# Minibinder mutations against a bacterial ATP-binding cassette protein

A loop tyrosine, ringed by binder phenylalanines, is the landmark of this site on a bacterial ATP-binding cassette domain-containing protein. All structures and binding effects here are computed predictions and may be mistaken.

Target sequence: MKLSLGNVRLPLSAFDLEVNAELTARRTGIFGPSGAGKTSLLETIAGLRETASGAIYFNETSFTGLPVRMRQIGYVPQDDSLFPNLDVRRNLLYGRPSAANQPAFSFEHVTQFLGIEPLLARDVRQLSRGERQRVTIGRALLSEPRLLLLDEPLTGLDRDLREIILKQLKKLPNEFDLPMLYVTHDRAEAIALCDEVLLIERGKIVGRGAPGEVLRSHISG

Starting minibinder, 63 residues in three helices: MFDKEEKKIVKLFDKLAKVFKSNDKNDEKFKKEFEKFDKAFKKYGSKFGPDILLYYLLKYLRK

A model of the two together, with the target as the first chain:
């Protein structure tokens, strides 16, 4: 896996996002203060925002100008996004390709991995926040993505639930052969989960390396 | 950004989201708009991740 961000520039309200990097780690953290451009970077990679200039490649494929639906990206936002008119099972399957006779990710495997089999018949409005986030992750996985983007997915969860989901996320790239980008402002999450961290300030990469190295020397403001 | 076909799906979801936001007591109206969105989504956006679309719409609904 190689995600190349070749001189990507995107004007934001207070500064420009300006990123030049090649990412090869299985679990890459994007760390920095609120408003640093972390979400805008994820949205640009996903195709929800167009670059003013620069190029984005995932392996040999140019994402630049490629429609969102063709990028095969799974996206787990900070707020859960379940359809309230569908039960858990139907939410999980909503974006799953219907033409595949042999899907890459088994429904049973995903639901067992996330521990959500007992929830399948439930109304999503009855789920706890942690349960909804695990269903959201499951739906993203069942869309058969090539890259998983997570935007502060554990914000607002209590410590015990956060620990459970973090353990699942740490195992996820190897379990499904699926690299991830993980946006967080929490040092403990980045240290526990990520192989490499990009430190973002005012839209620029100001540090990069192993979490223990980069985050130890950098005091958040 | 969204291509021409994806923009049609987004437009249908905008209608659905307005019914959703303003009328959580009228399941029948919501079901009608959801059926239109669902039909378009399955026809043109079979690989379109629903989490990305819902993120966009949640951002829209928070206005």
């Amino acid at each position: 896996m190689k995600l190349s961000l070749g001189n990507v520039r995107l004007p934001l309200s207070a500064f420009d996002l300006e990123v030049n990097a090649e990412l090869t780690a299985r679990r890459t953290g994007i760390f920095g203060p609120s408003g640093a451009g972390k979400t805008s970077l994820l949205e640009t990679i996903a195709g929800l925002r167009e670059t003013a200039s620069g190029a984005i490649y995932f392996n040999e494929t140019s994402f630049t100008g490629l429609p969102v639906r063709m990028r095969q990206i799974g996206y787990v936002p900070q707020d859960d996004s379940l359809f309230p008119n569908l039960d858990v099972r139907r939410n999980l399957l909503y974006g799953r390709p219907s033409a595949a006779n042999q899907p890459a990710f088994s429904f049973e495997h995903v639901t067992q991995f996330l521990g959500i089999e007992p929830l399948l018949a439930r109304d999503v409005r009855q789920l706890s926040r942690g349960e909804r986030q695990r269903v959201t992750i499951g739906r993203a996985l069942l869309s058969e993505p090539r890259l998983l983007l997570l935007d502060e997915p554990l914000t607002g969860l209590d410590r015990d639930l956060r620990e459970i989901i973090l353990k699942q996320l740490k195992k996820l790239p190897n379990e499904f052969d699926l690299p991830m980008l993980y946006v967080t402002h929490d040092r403990a999450e980045a240290i526990a989960l990520c192989d490499e961290v990009l430190l973002i300030e005012r839209g620029k990469i100001v540090g990069r390396g192993a979490p223990g190295e980069v985050l130890r020397s950098h005091i958040s403001g | 950004m969204f291509d021409k076909e994806e923009k049609k799906i987004v437009k249908l979801f905008d209608k659905l989201a307005k019914v959703f936001k303003s009328n959580d007591k009228n399941d029948e109206k919501f079901k009608k708009e959801f059926e239109k969105f669902d039909k378009a989504f399955k026809k043109y956006g079979s690989k379109f991740g629903p989490d990305i679309l819902l993120y966009y719409l949640l951002k829209y609904l928070r206005k």

That tyrosine, target Y94, joins target F83 in an aromatic patch under binder helix 2. Binder helix 3 runs past target E43, Y75 and R139, and the binder's N-terminus lies by target V68 and R69. Each candidate is made from the best design so far and compared with it. Its mutations carry forward only where stated.

1. Y55→F removes the hydroxyl from a helix 3 tyrosine that hydrogen-bonds to target E43 and rests against L48, Y75 and P77. Little change is expected. The ring stays on target Y75 and P77, which suggests that the bond to E43 is dispensable.

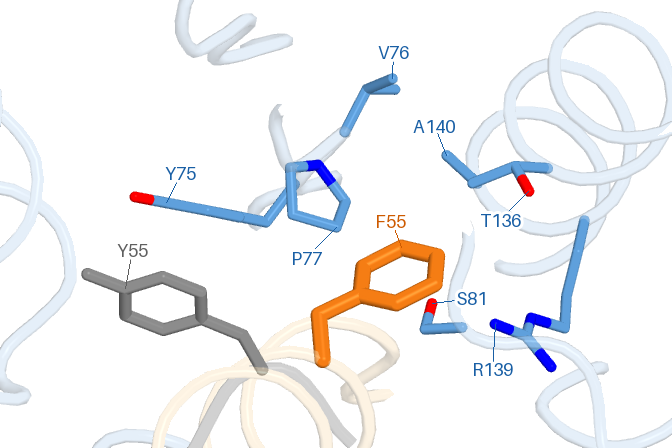
Y55→F near target Y75 and P77, with the old side chain gray, the new one orange and target residues blue. Here and below, any dashes link polar atoms that lie close in one sampled model; the description keeps to bonds found in a majority of the models.

2. G49→S adds a small polar side chain in the loop before helix 3, where glycine has no lasting target contact. It is expected neither to help nor to hurt. The serine only grazes target I73, G74, Y75 and S143, probably too lightly to matter.

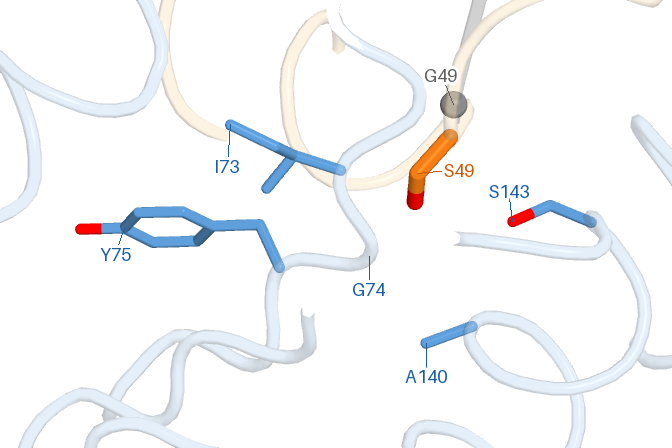
G49→S with target I73, G74, Y75 and S143.

3. F13→M + L54→D + Y55→R replaces a ring that brushes target F83, a leucine against S81, F83 and R139, and the tyrosine bonded to E43. Predicted binding stays about level. Binder M13 makes no stable contact, D54 bonds to target S81 and pairs with R139, and R55 pairs with target E43. The new salt bridges may only offset the lost nonpolar packing.

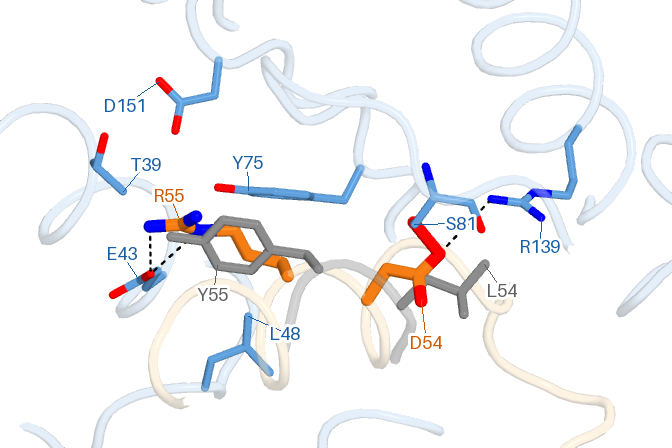
L54→D and Y55→R with target E43, S81 and R139.

4. I52→Y puts a ring where isoleucine nestles among target L48, V68, I73 and Y75. No real effect is expected. The tyrosine touches only target V68, while binder E6 gains a salt bridge to target R69 that may compensate.

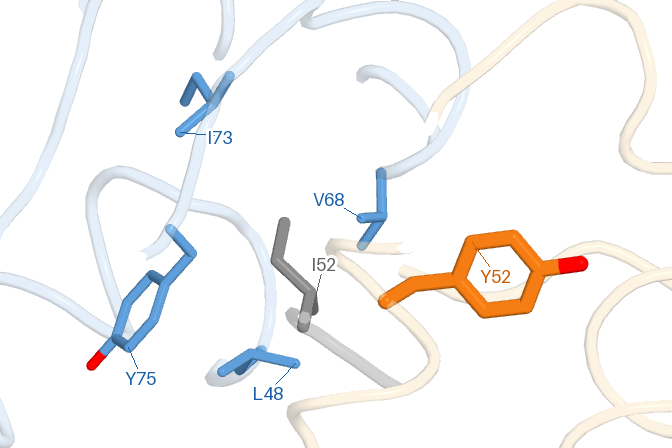
I52→Y with target L48, V68, I73 and Y75.

5. F34→A removes a helix 2 ring lying against target F83, N85, L86 and Y94. This is expected to hurt badly. No reliable bound arrangement emerges, plausibly because a methyl group cannot cover the aromatic patch.

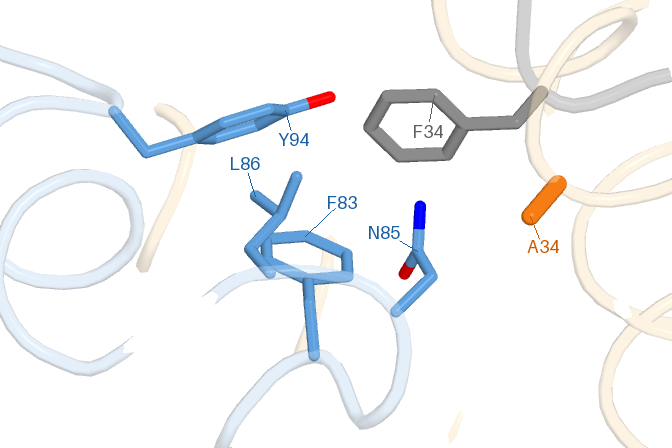
F34→A with target F83, N85, L86 and Y94.

6. D3→H + F37→T + K47→Y changes an aspartate that touches target P67 and pairs with R69, a ring on F83 and Y94, and a lysine that skims R69. The set is expected to hurt greatly, and the binder's placement becomes uncertain. Losing the salt bridge or the aromatic packing could be responsible, but no mutation is isolated.

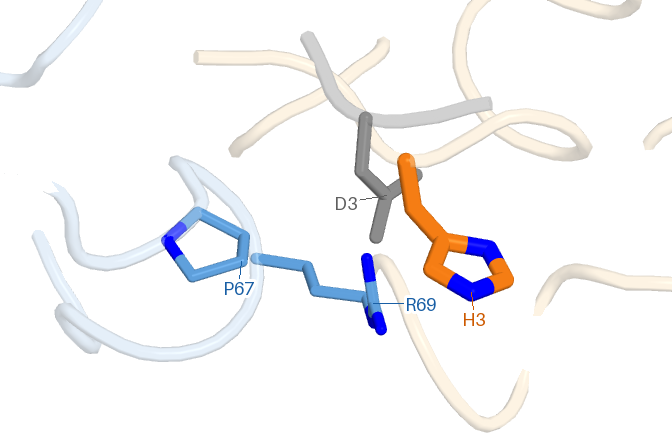
D3→H with target P67 and R69.

7. N26→D + G49→S + I52→A alters two loop residues without stable target contacts and trims the isoleucine on target L48, V68, I73 and Y75. Together they are expected to help, and all three carry forward in the new best design so far. Binder S49 now meets target Q72 and hydrogen-bonds to the side chain and backbone of S143. Binder A52 touches lightly, and D26 stays off the target. Since serine alone made no difference, a smaller residue 52 may let the loop settle, though the credit cannot be divided.

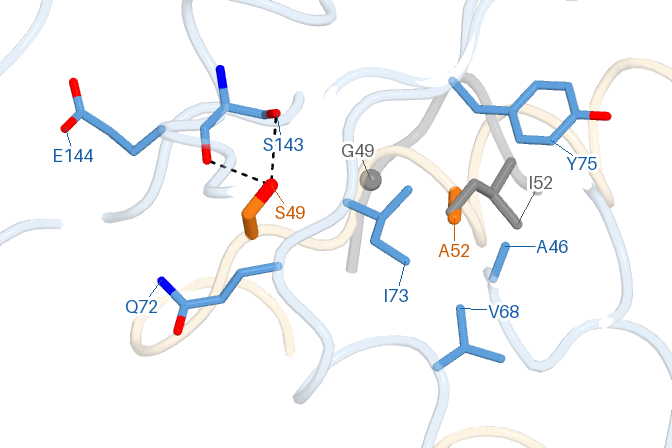
I52→A and G49→S with target V68, Q72, Y75 and S143.

8. K25→F + K42→L + S49→R replaces a lysine bonded to the backbone of target P84, a lysine against Y94, and the serine bonded to S143. The candidate is expected to hurt. Binder F25 and L42 lose touch with the target, and R49 lies against target P97 instead. The lost hydrogen bonds are a likely part of the cost.

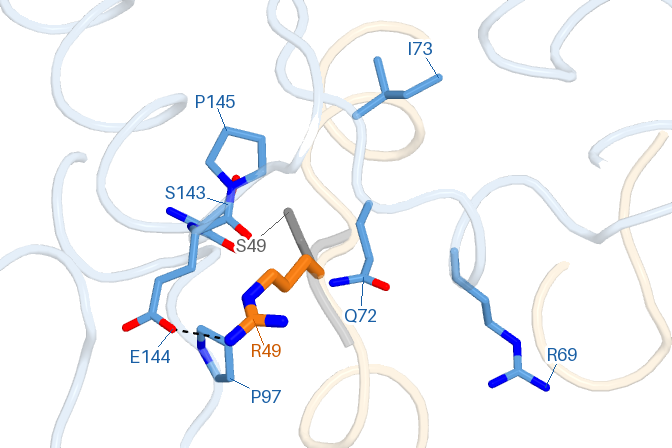
S49→R with target Q72, P97 and S143.

9. L58→V shortens a helix 3 side chain that contacts target S81 and F83. It is expected to hurt. Valine keeps target S81 but not F83, so reaching the aromatic patch seems to matter.

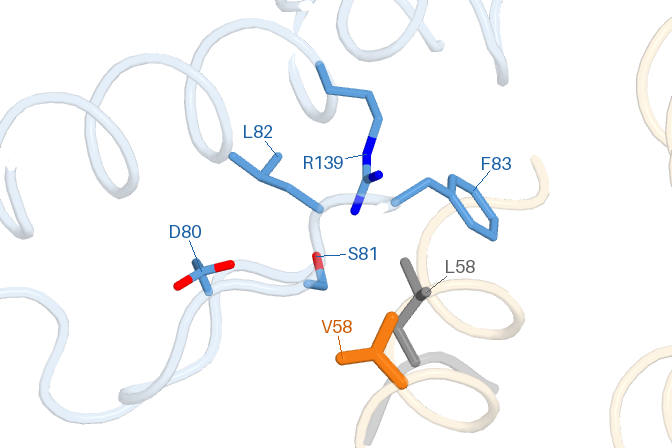
L58→V with target S81 and F83.

10. F2→E puts an acid in place of the ring on target L48 and V68. The swap is expected to hurt. The glutamate moves to target R69, the binder shifts, and its S49 loses the bond to the backbone of target S143. The ring probably holds the N-terminus on a nonpolar surface that suits a charge poorly.

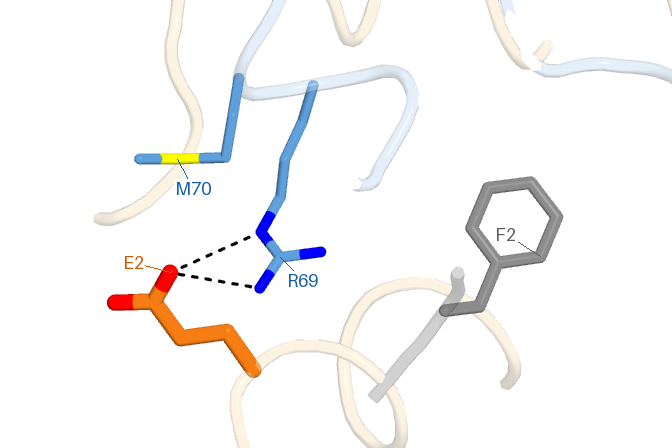
F2→E with target R69 and M70, the old binder laid onto the new pose.

11. A52→L enlarges a residue in light contact with target A46, L48, V68, I73 and Y75. This is expected to hurt severely. The binder shifts, its leucine finds no lasting contact, and its D38 no longer rests against target Y94. Isoleucine and tyrosine were tolerated earlier, so the cause may be leucine's fit in this version of the binder rather than size alone.

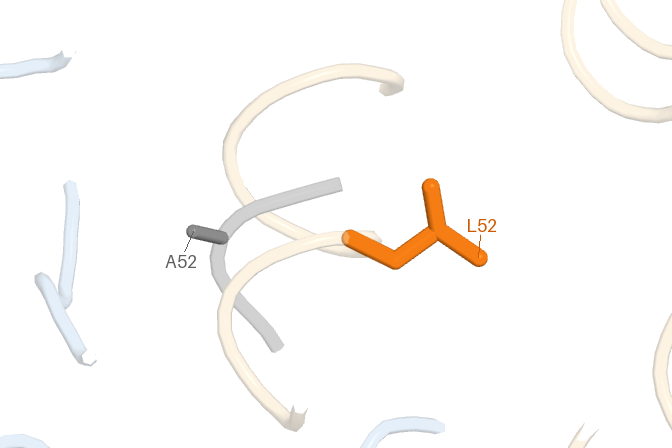
A52→L, the old binder laid onto the new pose, with no target residue close enough to draw.

12. F34→L offers an aliphatic side chain in place of the ring on target F83, N85, L86 and Y94. Like alanine, it is expected to hurt badly, and no dependable complex is modelled. Hydrophobicity alone appears insufficient without the broad, flat ring.

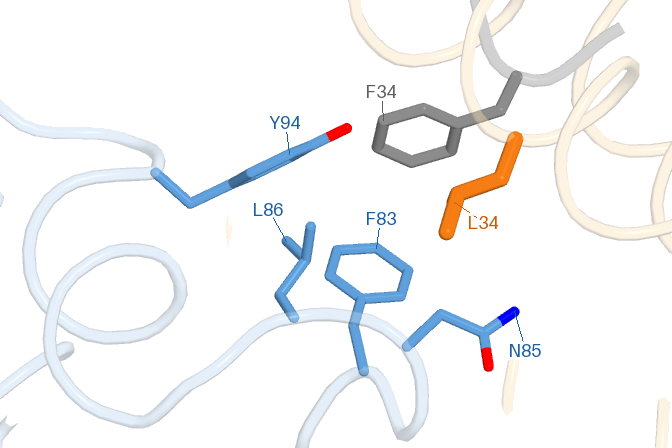
F34→L with target F83, N85, L86 and Y94.

13. Y60→L changes a helix 3 residue with no persistent target contact. It is expected to help greatly and carries forward into the best design so far. The leucine also stays off the target. Elsewhere, binder E6 pairs with target R69, binder F13 settles on target F83, and binder S49 gains a backbone bond to target R69 while packing less on S143. Altered packing among the binder's helices is possible, but direct contacts do not explain the gain.

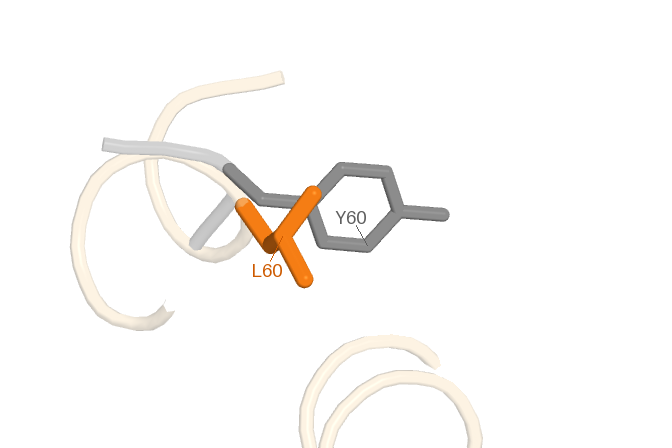
Y60→L, with no target residue close enough to draw.

14. F20→Y + F30→Y + Y55→F adds hydroxyls to the rings on target P84 and N85 and removes the one bonded to E43. The combination is expected to hurt. Binder Y20 stays on target P84, Y30 gains a bond to target N85, and F55 loses target E43. Y55→F was neutral earlier, so the cost may lie in partly burying the new hydroxyls, though the contacts do not show this.

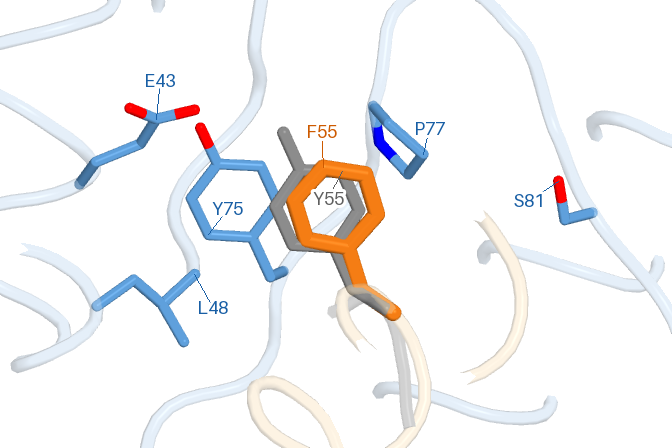
Y55→F with target E43, L48, Y75 and P77.

15. L54→I moves the branch point of a side chain against target F83, Y94 and R139. The predicted effect is negligible. Isoleucine keeps the same partners, so either shape seems to fit.

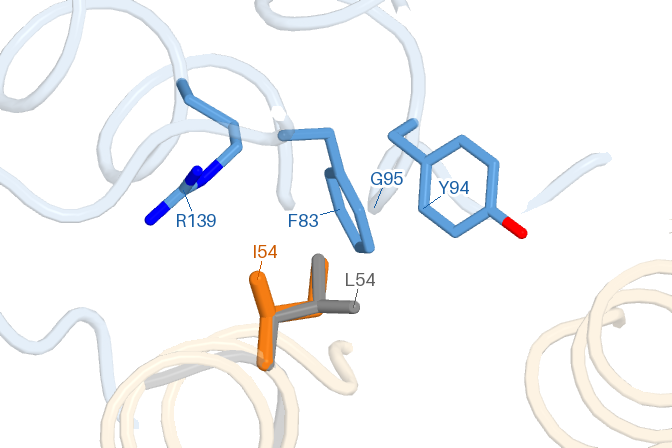
L54→I with target F83, Y94 and R139.

16. Y44→R + L54→Y + R62→G changes a tyrosine whose backbone bonds to target R69, the leucine on F83, Y94 and R139, and an arginine bonded to the backbone of D80. These are expected to hurt a great deal, leaving no trustworthy placement. Tyrosine may crowd position 54, but the other mutations could also contribute.

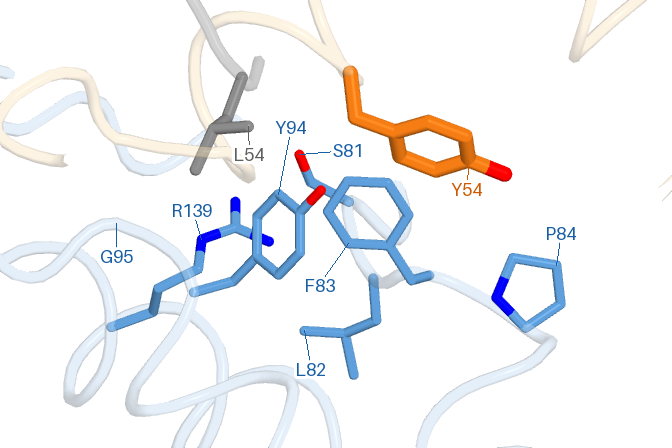
L54→Y with target F83, Y94 and R139, the variant laid onto the earlier design's pose.

17. F34→Y + F41→L + L61→M alters the ring on target F83, N85, L86 and Y94, another ring on Y94, and a leucine on P84. This candidate is expected to hurt sharply. Binder Y34 retains only target Y94, which L41 also touches, and M61 scarcely reaches target P84. Binder F13 leaves target F83 too. Poorer coverage of F83 is a likely cause, although no single mutation can be blamed.

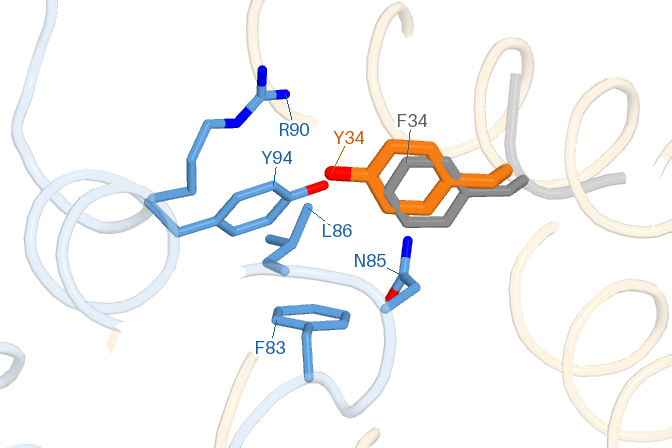
F34→Y with target F83, N85, L86 and Y94.

18. F37→Y + Y55→F + K59→R modifies the ring on target F83 and Y94, plus the tyrosine and lysine that engage E43. Binding is expected to stay much the same. Binder Y37 keeps its packing and bonds to target Y94, while R59 preserves the salt bridge and F55 loses target E43. Small gains and losses may cancel.

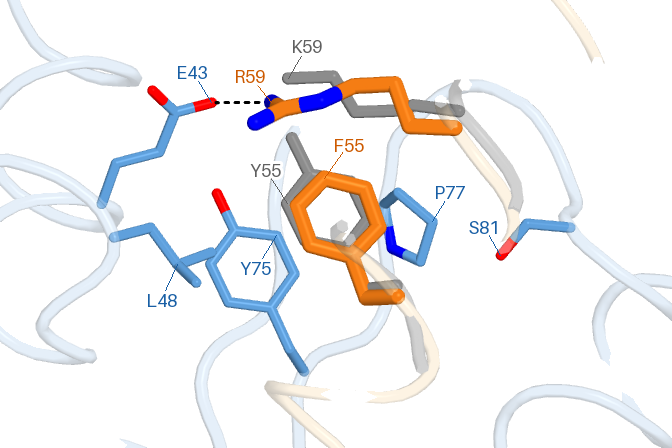
Y55→F and K59→R with target E43, L48, Y75 and P77.

The best design overall is candidate 13, carrying N26→D + G49→S + I52→A + Y60→L. It is predicted to bind far better than the start, with a confidently modelled interface.

Final sequence: MFDKEEKKIVKLFDKLAKVFKSNDKDDEKFKKEFEKFDKAFKKYGSKFSPDALLYYLLKLLRK

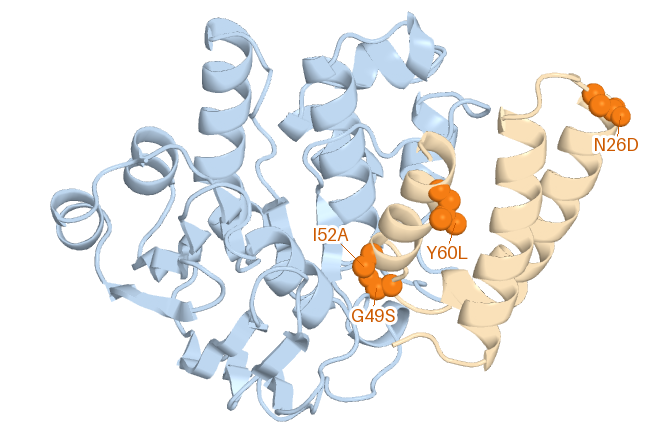
The final complex, with the target pale blue, the binder pale orange and side chains that differ from the start as orange spheres.

The predictions favor close nonpolar coverage of target F83 and Y94, above all by phenylalanine at binder position 34. Around it, they favor keeping the binder's rings at 37 and 41, leucine or isoleucine at 54, and leucine at 58. At the other side of the site, they favor binder F2 on target L48 and V68, acids at 3 and 6 facing target R69, and binder S49 bonded to target S143 in combination with alanine at 52. Leucine is preferred to tyrosine at 60, although it lies off the interface. Near target E43 there is more latitude, with tyrosine or phenylalanine at 55 and lysine or arginine at 59.

The predictions disfavor removing the ring at binder position 34, shortening 58 to valine, placing an acid at 2 or putting leucine at 52. Extra hydrogen bonds and salt bridges do not reliably improve predicted binding, so they are a poor reason to give up nonpolar packing.